# Fitting a minibinder to the aromatic face of a cold-shock domain

A phenylalanine lies exposed on a β-strand of the target, a CSD (cold-shock domain) containing protein, with other aromatic rings nearby and charged loops around them. This tutorial follows variants of an 89-residue helical minibinder modelled against that surface. All structures and binding outcomes here come from computation, not measurement.

Target sequence, possibly one domain of a larger protein: MAETGIVKFFNTDKGFGFIKPDNGGADIFVHISAVQASGLQGLSENQKVSYDTEPDRRGKGPKAVNLHIDG

Starting binder sequence: SKKLKEKLRKKANVKEAKRLYKKFSKKSEKKQTRVFYITMKRAKRKVGLYFSASTQRAILNALQNGTEEEFVPIVMYMLEKGVNMSLFN

In silico complex, binder last:
């Protein structure tokens, strides 16, 4: 289930950030481990990205995985 | 050296963030929510750290429902900014 959005915030030193979904709704959390697992070194504010969401097994909220930078 | 002092400070913040993860995770969801929003209000007032409402909700969700690996970086960021995290105890 691929979604698109814009990187709202990404702190490289702490390795986390948020994506604003294009369809609206709550911001999506992204951790640097998912970014690196997607073959990326990091994210930059205002980058357009494609991503999947997955719920944490412990929690209810979605997080971004399988990220691609849209050119 | 400057790099050694920074490394020790980060190590201390990691230890504190892990300790707070254990304390915060034991709180009810309602108490977690209350503690978080009070902390954010104080952070804006005391140190000028501000997130939009939508970002605050995403941060809270990550703190409530994330793993320790997801929780710790967020709290380390807040500690580095000087946010008082005592309500997370």

Binder helices 3 and 4 cover the target's F9, F16, F18 and F29. Each variant is made from the best design so far and compared with it, and its replacements carry forward only if it scores above that design.

## Helix 3 and its flanking loops

Binder A58, in helix 3, rests against target F18 and D27. What happens with A to W at position 58?

Result: The variant is predicted to bind far worse. It has no reliable pose, so its contacts cannot be read. Alanine's methyl group probably lets the helix lie close to the target's sheet, in a space too tight for tryptophan.

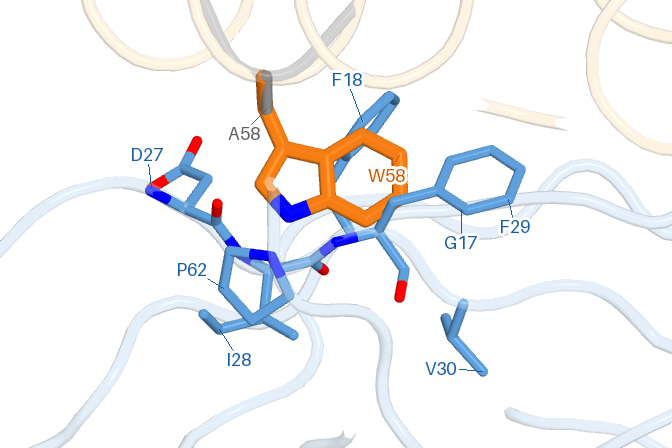
A to W at position 58, laid onto the earlier design's pose near target F18, D27 and F29, with the old side chain gray, the new one orange and target residues blue. Each close-up shows one of several predicted models, with close polar atoms joined by dashes; a bond that most other predictions lack is treated as absent in the text.

Binder I59 also touches target F18, while T67, in a loop, has no lasting partner on the target. How does I to E at position 59 fare together with T to E at position 67?

Result: Computed binding goes down, and the binder cannot be placed with confidence. Burying a carboxylate against a phenylalanine is a plausible cost, although the two replacements are not tested separately.

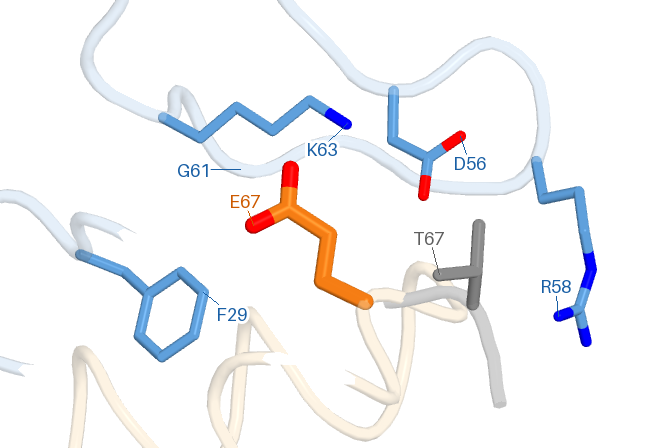
T to E at position 67, laid onto the earlier design's pose near target F29, D56, R58 and K63.

Neither binder Y21, in helix 1, nor G66, in the loop after helix 3, keeps a contact with the target. What comes of Y to W at position 21 with G to D at position 66?

Result: The variant scores about level with the starting design. W21 still has no partner, while D66 forms a salt bridge with target R58. Binder Q64 and N65 also gain contacts, but E70 loses its salt bridge to target K63, so gains and losses may cancel.

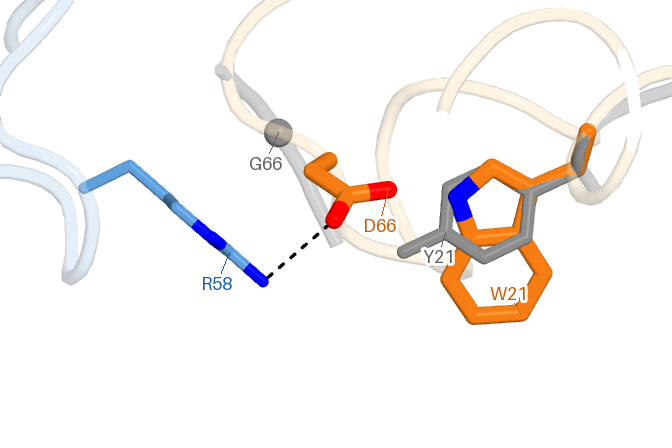
G to D at position 66 and Y to W at position 21, with target R58 and the old binder laid onto the new pose.

Binder N61, in helix 3, only grazes target G61. Does N to Y at position 61 make a difference?

Result: Predicted binding is essentially unchanged. The tyrosine finds no stable contact, which suggests that its ring adds bulk without covering any more of the target.

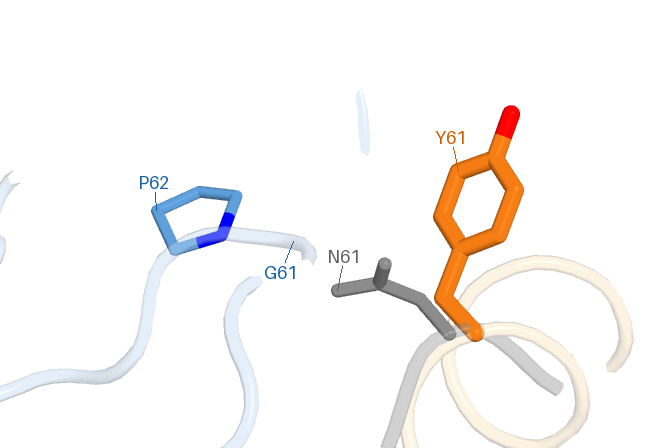
N to Y at position 61, beside target G61 and P62.

Binder I59 meets the ring of target F18 with a branched hydrocarbon side chain. What does I to M at position 59 do?

Result: The modelled interface improves, and M59 is carried forward. Methionine touches the same F18, so the contacts alone do not explain the gain. Its flexible, unbranched chain may fit the ring more closely while keeping the nonpolar character that glutamate lacks.

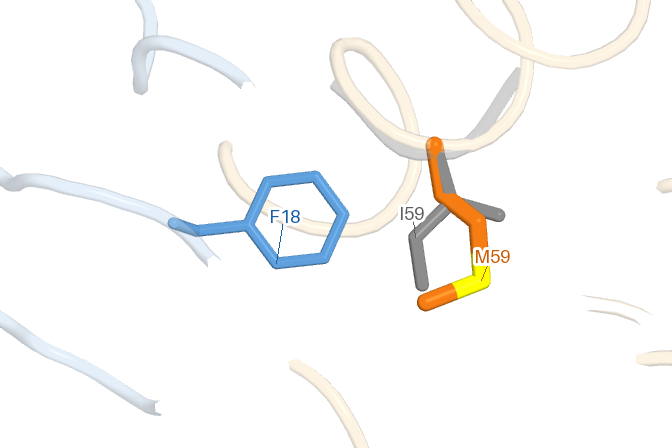
I to M at position 59, beside target F18.

In the loop before helix 3, binder S52 makes a hydrogen bond to target K8. What follows from S to D at position 52?

Result: This variant is predicted to bind better, so D52 joins M59 in the best design so far. The aspartate forms a salt bridge with K8, which seems to outweigh its closeness to the like charge of target D27. Nearby, binder S54 trades its hydrogen bond to K8 for one to the D27 backbone. Farther along, binder N61 bonds to the backbone of target G61, and N65 leaves target K60.

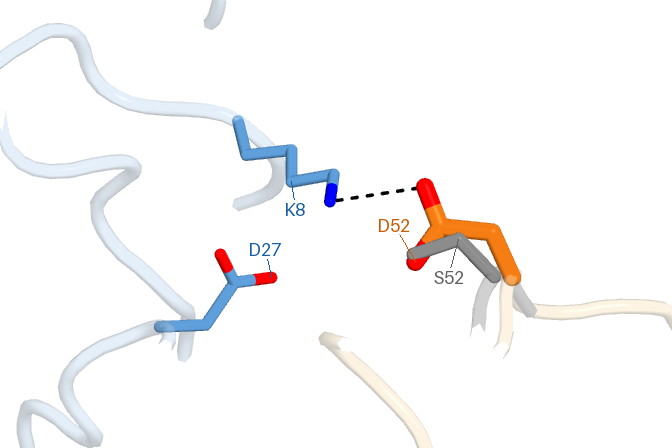
S to D at position 52, with target K8 and D27.

Binder G66 now lies just within reach of target R57. How does the design respond to G to E at position 66?

Result: The variant scores below the best design so far. E66 leans on target R58 without forming a salt bridge, binder N65 loses its hold on that arginine, and binder N61 loses its bond to target G61. The glutamate may displace useful contacts without supplying the charge pairing that the shorter aspartate makes in the earlier variant.

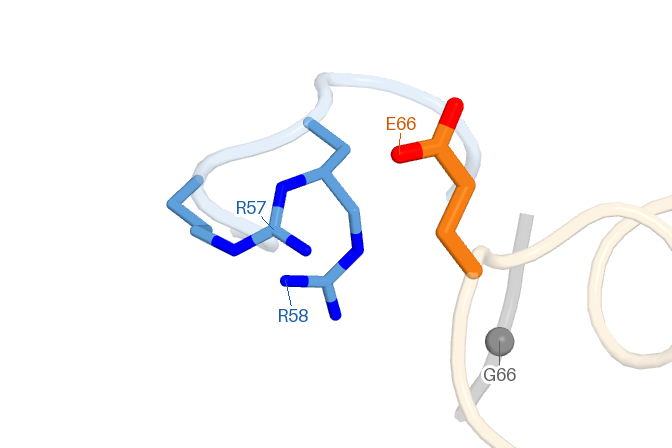
G to E at position 66, with target R57 and R58 and the old binder laid onto the new pose.

## Charge pairs around the sheet

In helix 1, binder K10 forms a salt bridge with target D13, and Y21 brushes target R57. What is the effect of K to Y at position 10 plus Y to D at position 21?

Result: The modelled interface deteriorates. Neither new residue holds a target contact, and the salt bridge from binder E29 to target K60 disappears, as do hydrogen bonds from binder S54 and N61. The lost charge pairs are a likely cause, but either replacement could be responsible.

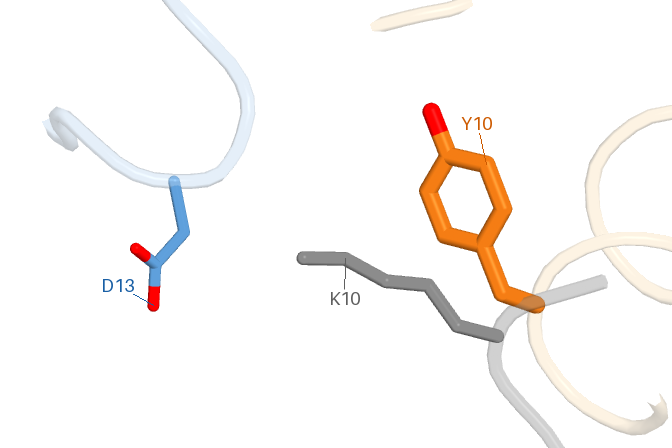
K to Y at position 10, with target D13.

Binder D52 pairs with target K8 but also sits near the acidic target D27. Which way does D to R at position 52 tip the balance?

Result: Computed binding goes down sharply. Arginine settles on no partner, not even D27, and neighbouring binder F51 comes off target F9. With aspartate ahead of serine and arginine far behind aspartate, the positive charge of K8 appears to set this position's preference.

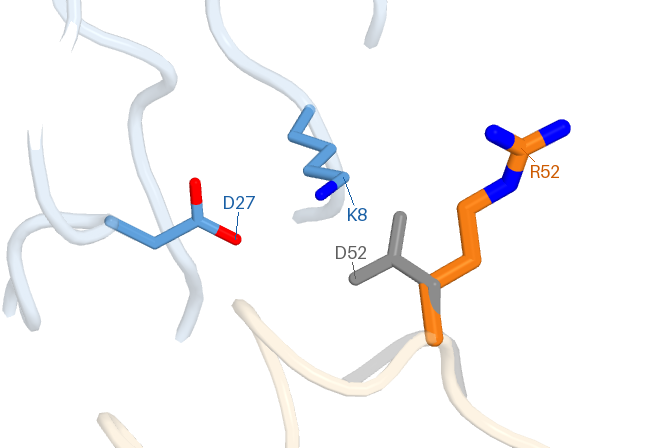
D to R at position 52, with target K8 and D27.

## Helix 4 and the aromatic patch

Binder Y77, in helix 4, lies across target F9, N11, K14 and F16, while N61 bonds to the backbone of target G61. What happens when N to M at position 61 accompanies Y to V at position 77?

Result: The variant is predicted to bind worse. M61 touches target K60 and G61 but lacks the hydrogen bond, and V77 keeps K14 and F16 while losing F9 and N11. Valine is probably too short to span the patch, though the change at position 61 may share the cost.

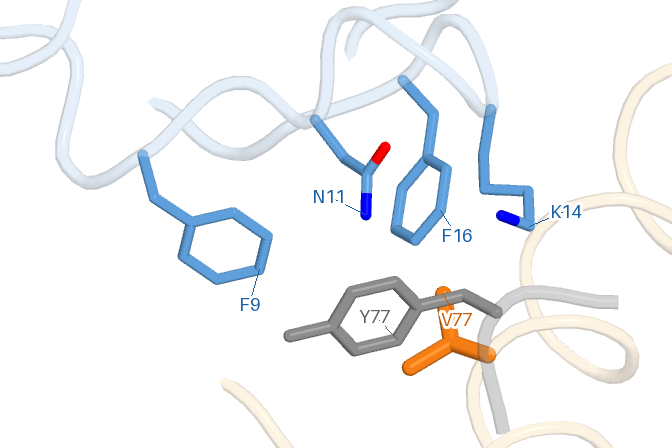
Y to V at position 77, among target F9, N11, K14 and F16.

Early in helix 4, binder E69 rests on target H31 and shares a hydrogen bond with it through the backbone. How does E to T at position 69 compare?

Result: It scores below the best design so far. T69 still touches H31, but the hydrogen bond is gone, and binder P73 shifts from target K14 to F16. Threonine, branched close to the backbone, may seat this end of the helix differently, and the lost negative charge could also matter.

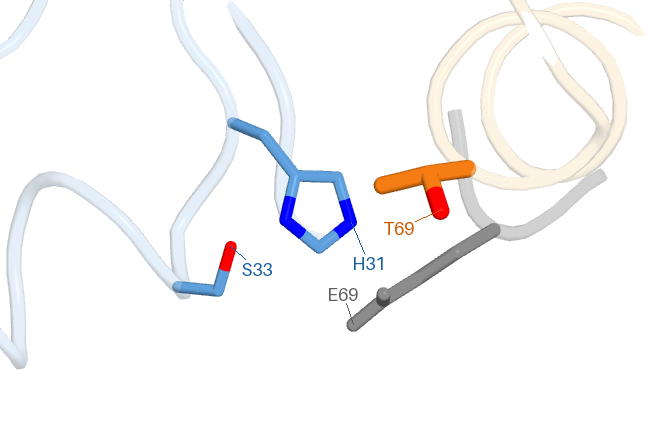
E to T at position 69, near target H31 and S33.

From the loop before helix 3, binder F51 sets its ring against target F9. What does F to N at position 51 bring?

Result: Computed binding goes down. N51 has no lasting contact, and binder Y77 loses touch with target N11. Binder Y50 picks up target K8 and E45, but that apparently does not make up for the missing contact between rings.

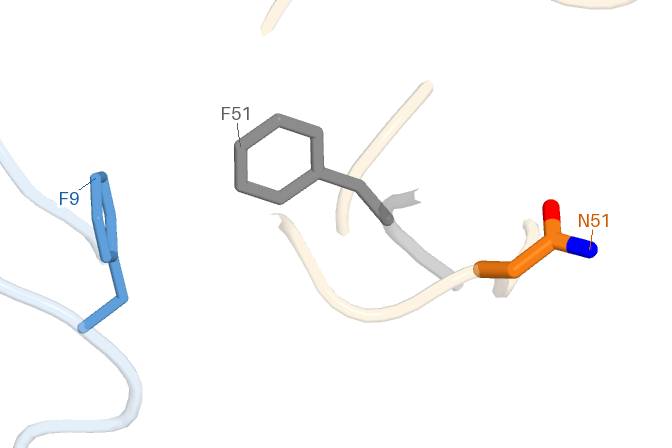
F to N at position 51, beside target F9.

Binder I74 nestles against target F16 and F29. Does I to M at position 74 shift the prediction?

Result: The modelled interface holds about steady, and I74 stays. Methionine reaches the same rings, so a nonpolar side chain of similar volume seems to do the same job.

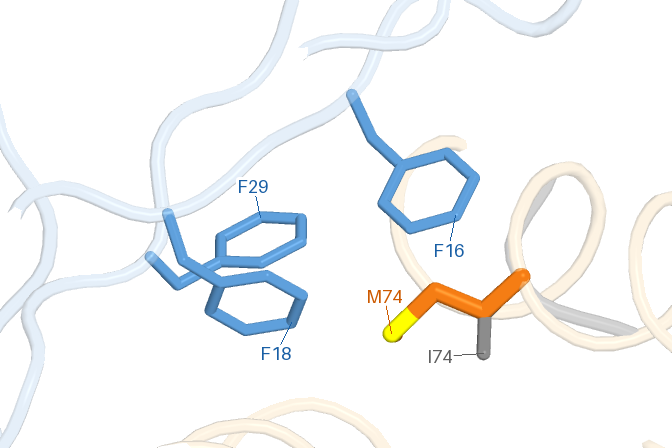
I to M at position 74, with target F16, F18 and F29.

Next to binder E69 and its contact with target H31, binder E70 touches target F29 and H31 and forms a salt bridge with target K63. What if both become amides, through E to Q at position 69 and E to N at position 70?

Result: The modelled interface deteriorates. Q69 touches H31 without the backbone hydrogen bond. N70 keeps F29 and bonds to target D56, but gives up H31 and K63, while binder N65 loses contacts with target D56 and R58. Removing negative charge beside these basic target residues is a plausible cause, with each replacement's share unknown.

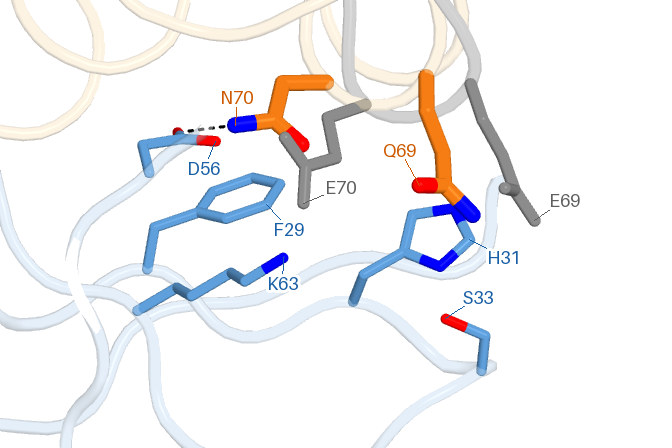
E to Q at position 69 and E to N at position 70, with target F29, H31, D56 and K63.

Binder M76 lies along target K14. What is the outcome of M to E at position 76?

Result: Computed binding stays about the same, and the replacement is not kept. Glutamate rests on K14 as methionine does, with no salt bridge. Opposite charges placed side by side do not necessarily pair.

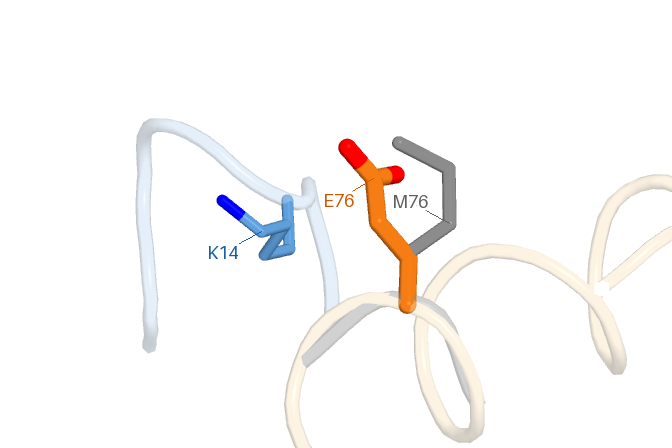
M to E at position 76, beside target K14.

Binder P73 and M76 both contact target K14. How does the design fare with P to S at position 73 and M to S at position 76?

Result: The variant scores above the best design so far, and both serines are carried forward. S73 makes hydrogen bonds to target H31 and the K14 backbone, and touches target F16. S76 hardly reaches K14, and binder E69 loses its backbone bond to H31, so that bond appears dispensable. The contacts point to the hydroxyl of S73 as the likely source of the gain, but no variant isolates it.

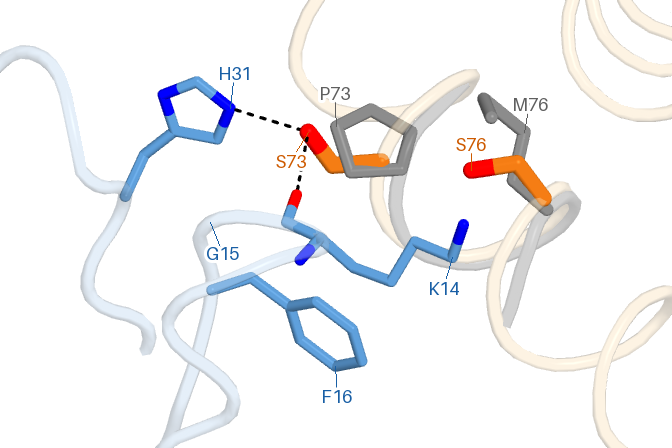
P to S at position 73 and M to S at position 76, with target K14, G15, F16 and H31.

Beside the new S73, binder I74 still meets target F16 and F29. What does I to W at position 74 do among these rings?

Result: The variant is predicted to bind far worse. W74 keeps F16 but loses F29, and binder S73 comes away from F16. Since methionine is tolerated here, the rigid, bulky indole is probably too large for the space.

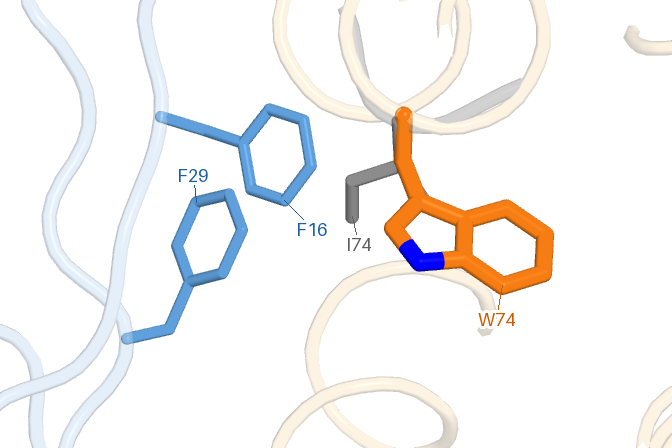
I to W at position 74, with target F16 and F29.

Binder Y77 covers target F9, N11, K14 and F16 with a ring that carries a hydroxyl. What happens when Y to F at position 77 removes that group?

Result: There is no clear change in predicted binding, and Y77 is retained. Phenylalanine makes the same contacts, suggesting that the ring does the work.

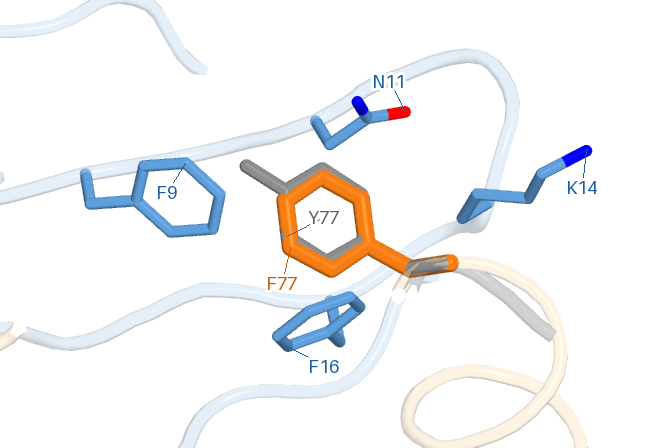
Y to F at position 77, among target F9, N11, K14 and F16.

Binder F51 shares target F9 with Y77. What comes of F to S at position 51?

Result: The variant scores below the best design so far. S51 finds no steady partner, and binder Y77 again loses target N11. Serine and asparagine give the same pattern, so F51 probably both covers F9 and helps to position Y77.

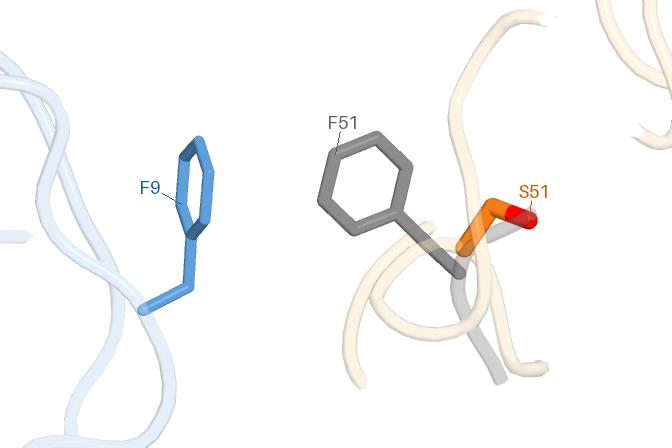
F to S at position 51, beside target F9.

## The whole interface

The best design overall carries S to D at position 52, I to M at position 59, P to S at position 73 and M to S at position 76. It is predicted to bind far better than the starting design, and its interface is modelled with confidence.

Final binder sequence: SKKLKEKLRKKANVKEAKRLYKKFSKKSEKKQTRVFYITMKRAKRKVGLYFDASTQRAMLNALQNGTEEEFVSIVSYMLEKGVNMSLFN

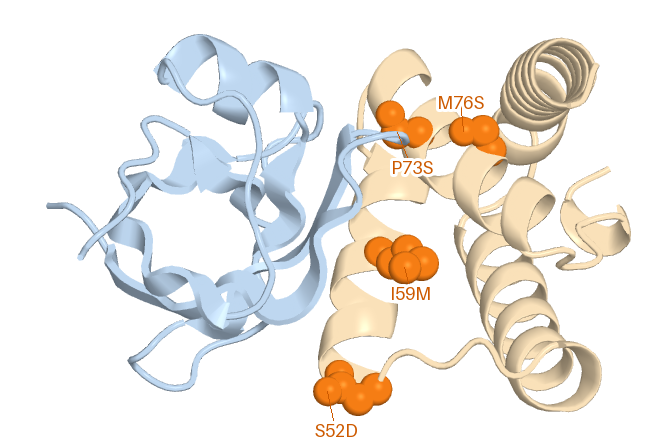
The final complex, with the target pale blue, the binder pale orange and the side chains that differ from the start as orange spheres.

The predictions favor a binder that covers the target's phenylalanines with side chains sized to the available room. Over target F18, that means a small alanine at binder position 58 and methionine at 59. Against target F16 and F29, position 74 suits a medium nonpolar residue, either isoleucine or methionine. Aromatic rings are favored around target F9, at binder position 51 and probably at 77, where tyrosine and phenylalanine serve alike.

Around this core, the predictions favor aspartate at position 52 facing target K8, glutamate at 69 beside target H31, and serine at 73 near target K14 and H31, tested only together with serine at 76. The salt bridges from binder K10 to target D13 and from binder E70 to target K63 look worth keeping, though that evidence also comes from paired replacements. The clearest things to avoid are tryptophan at 58 or 74 and arginine at 52, followed by small polar residues at 51, glutamate at 66 and threonine at 69.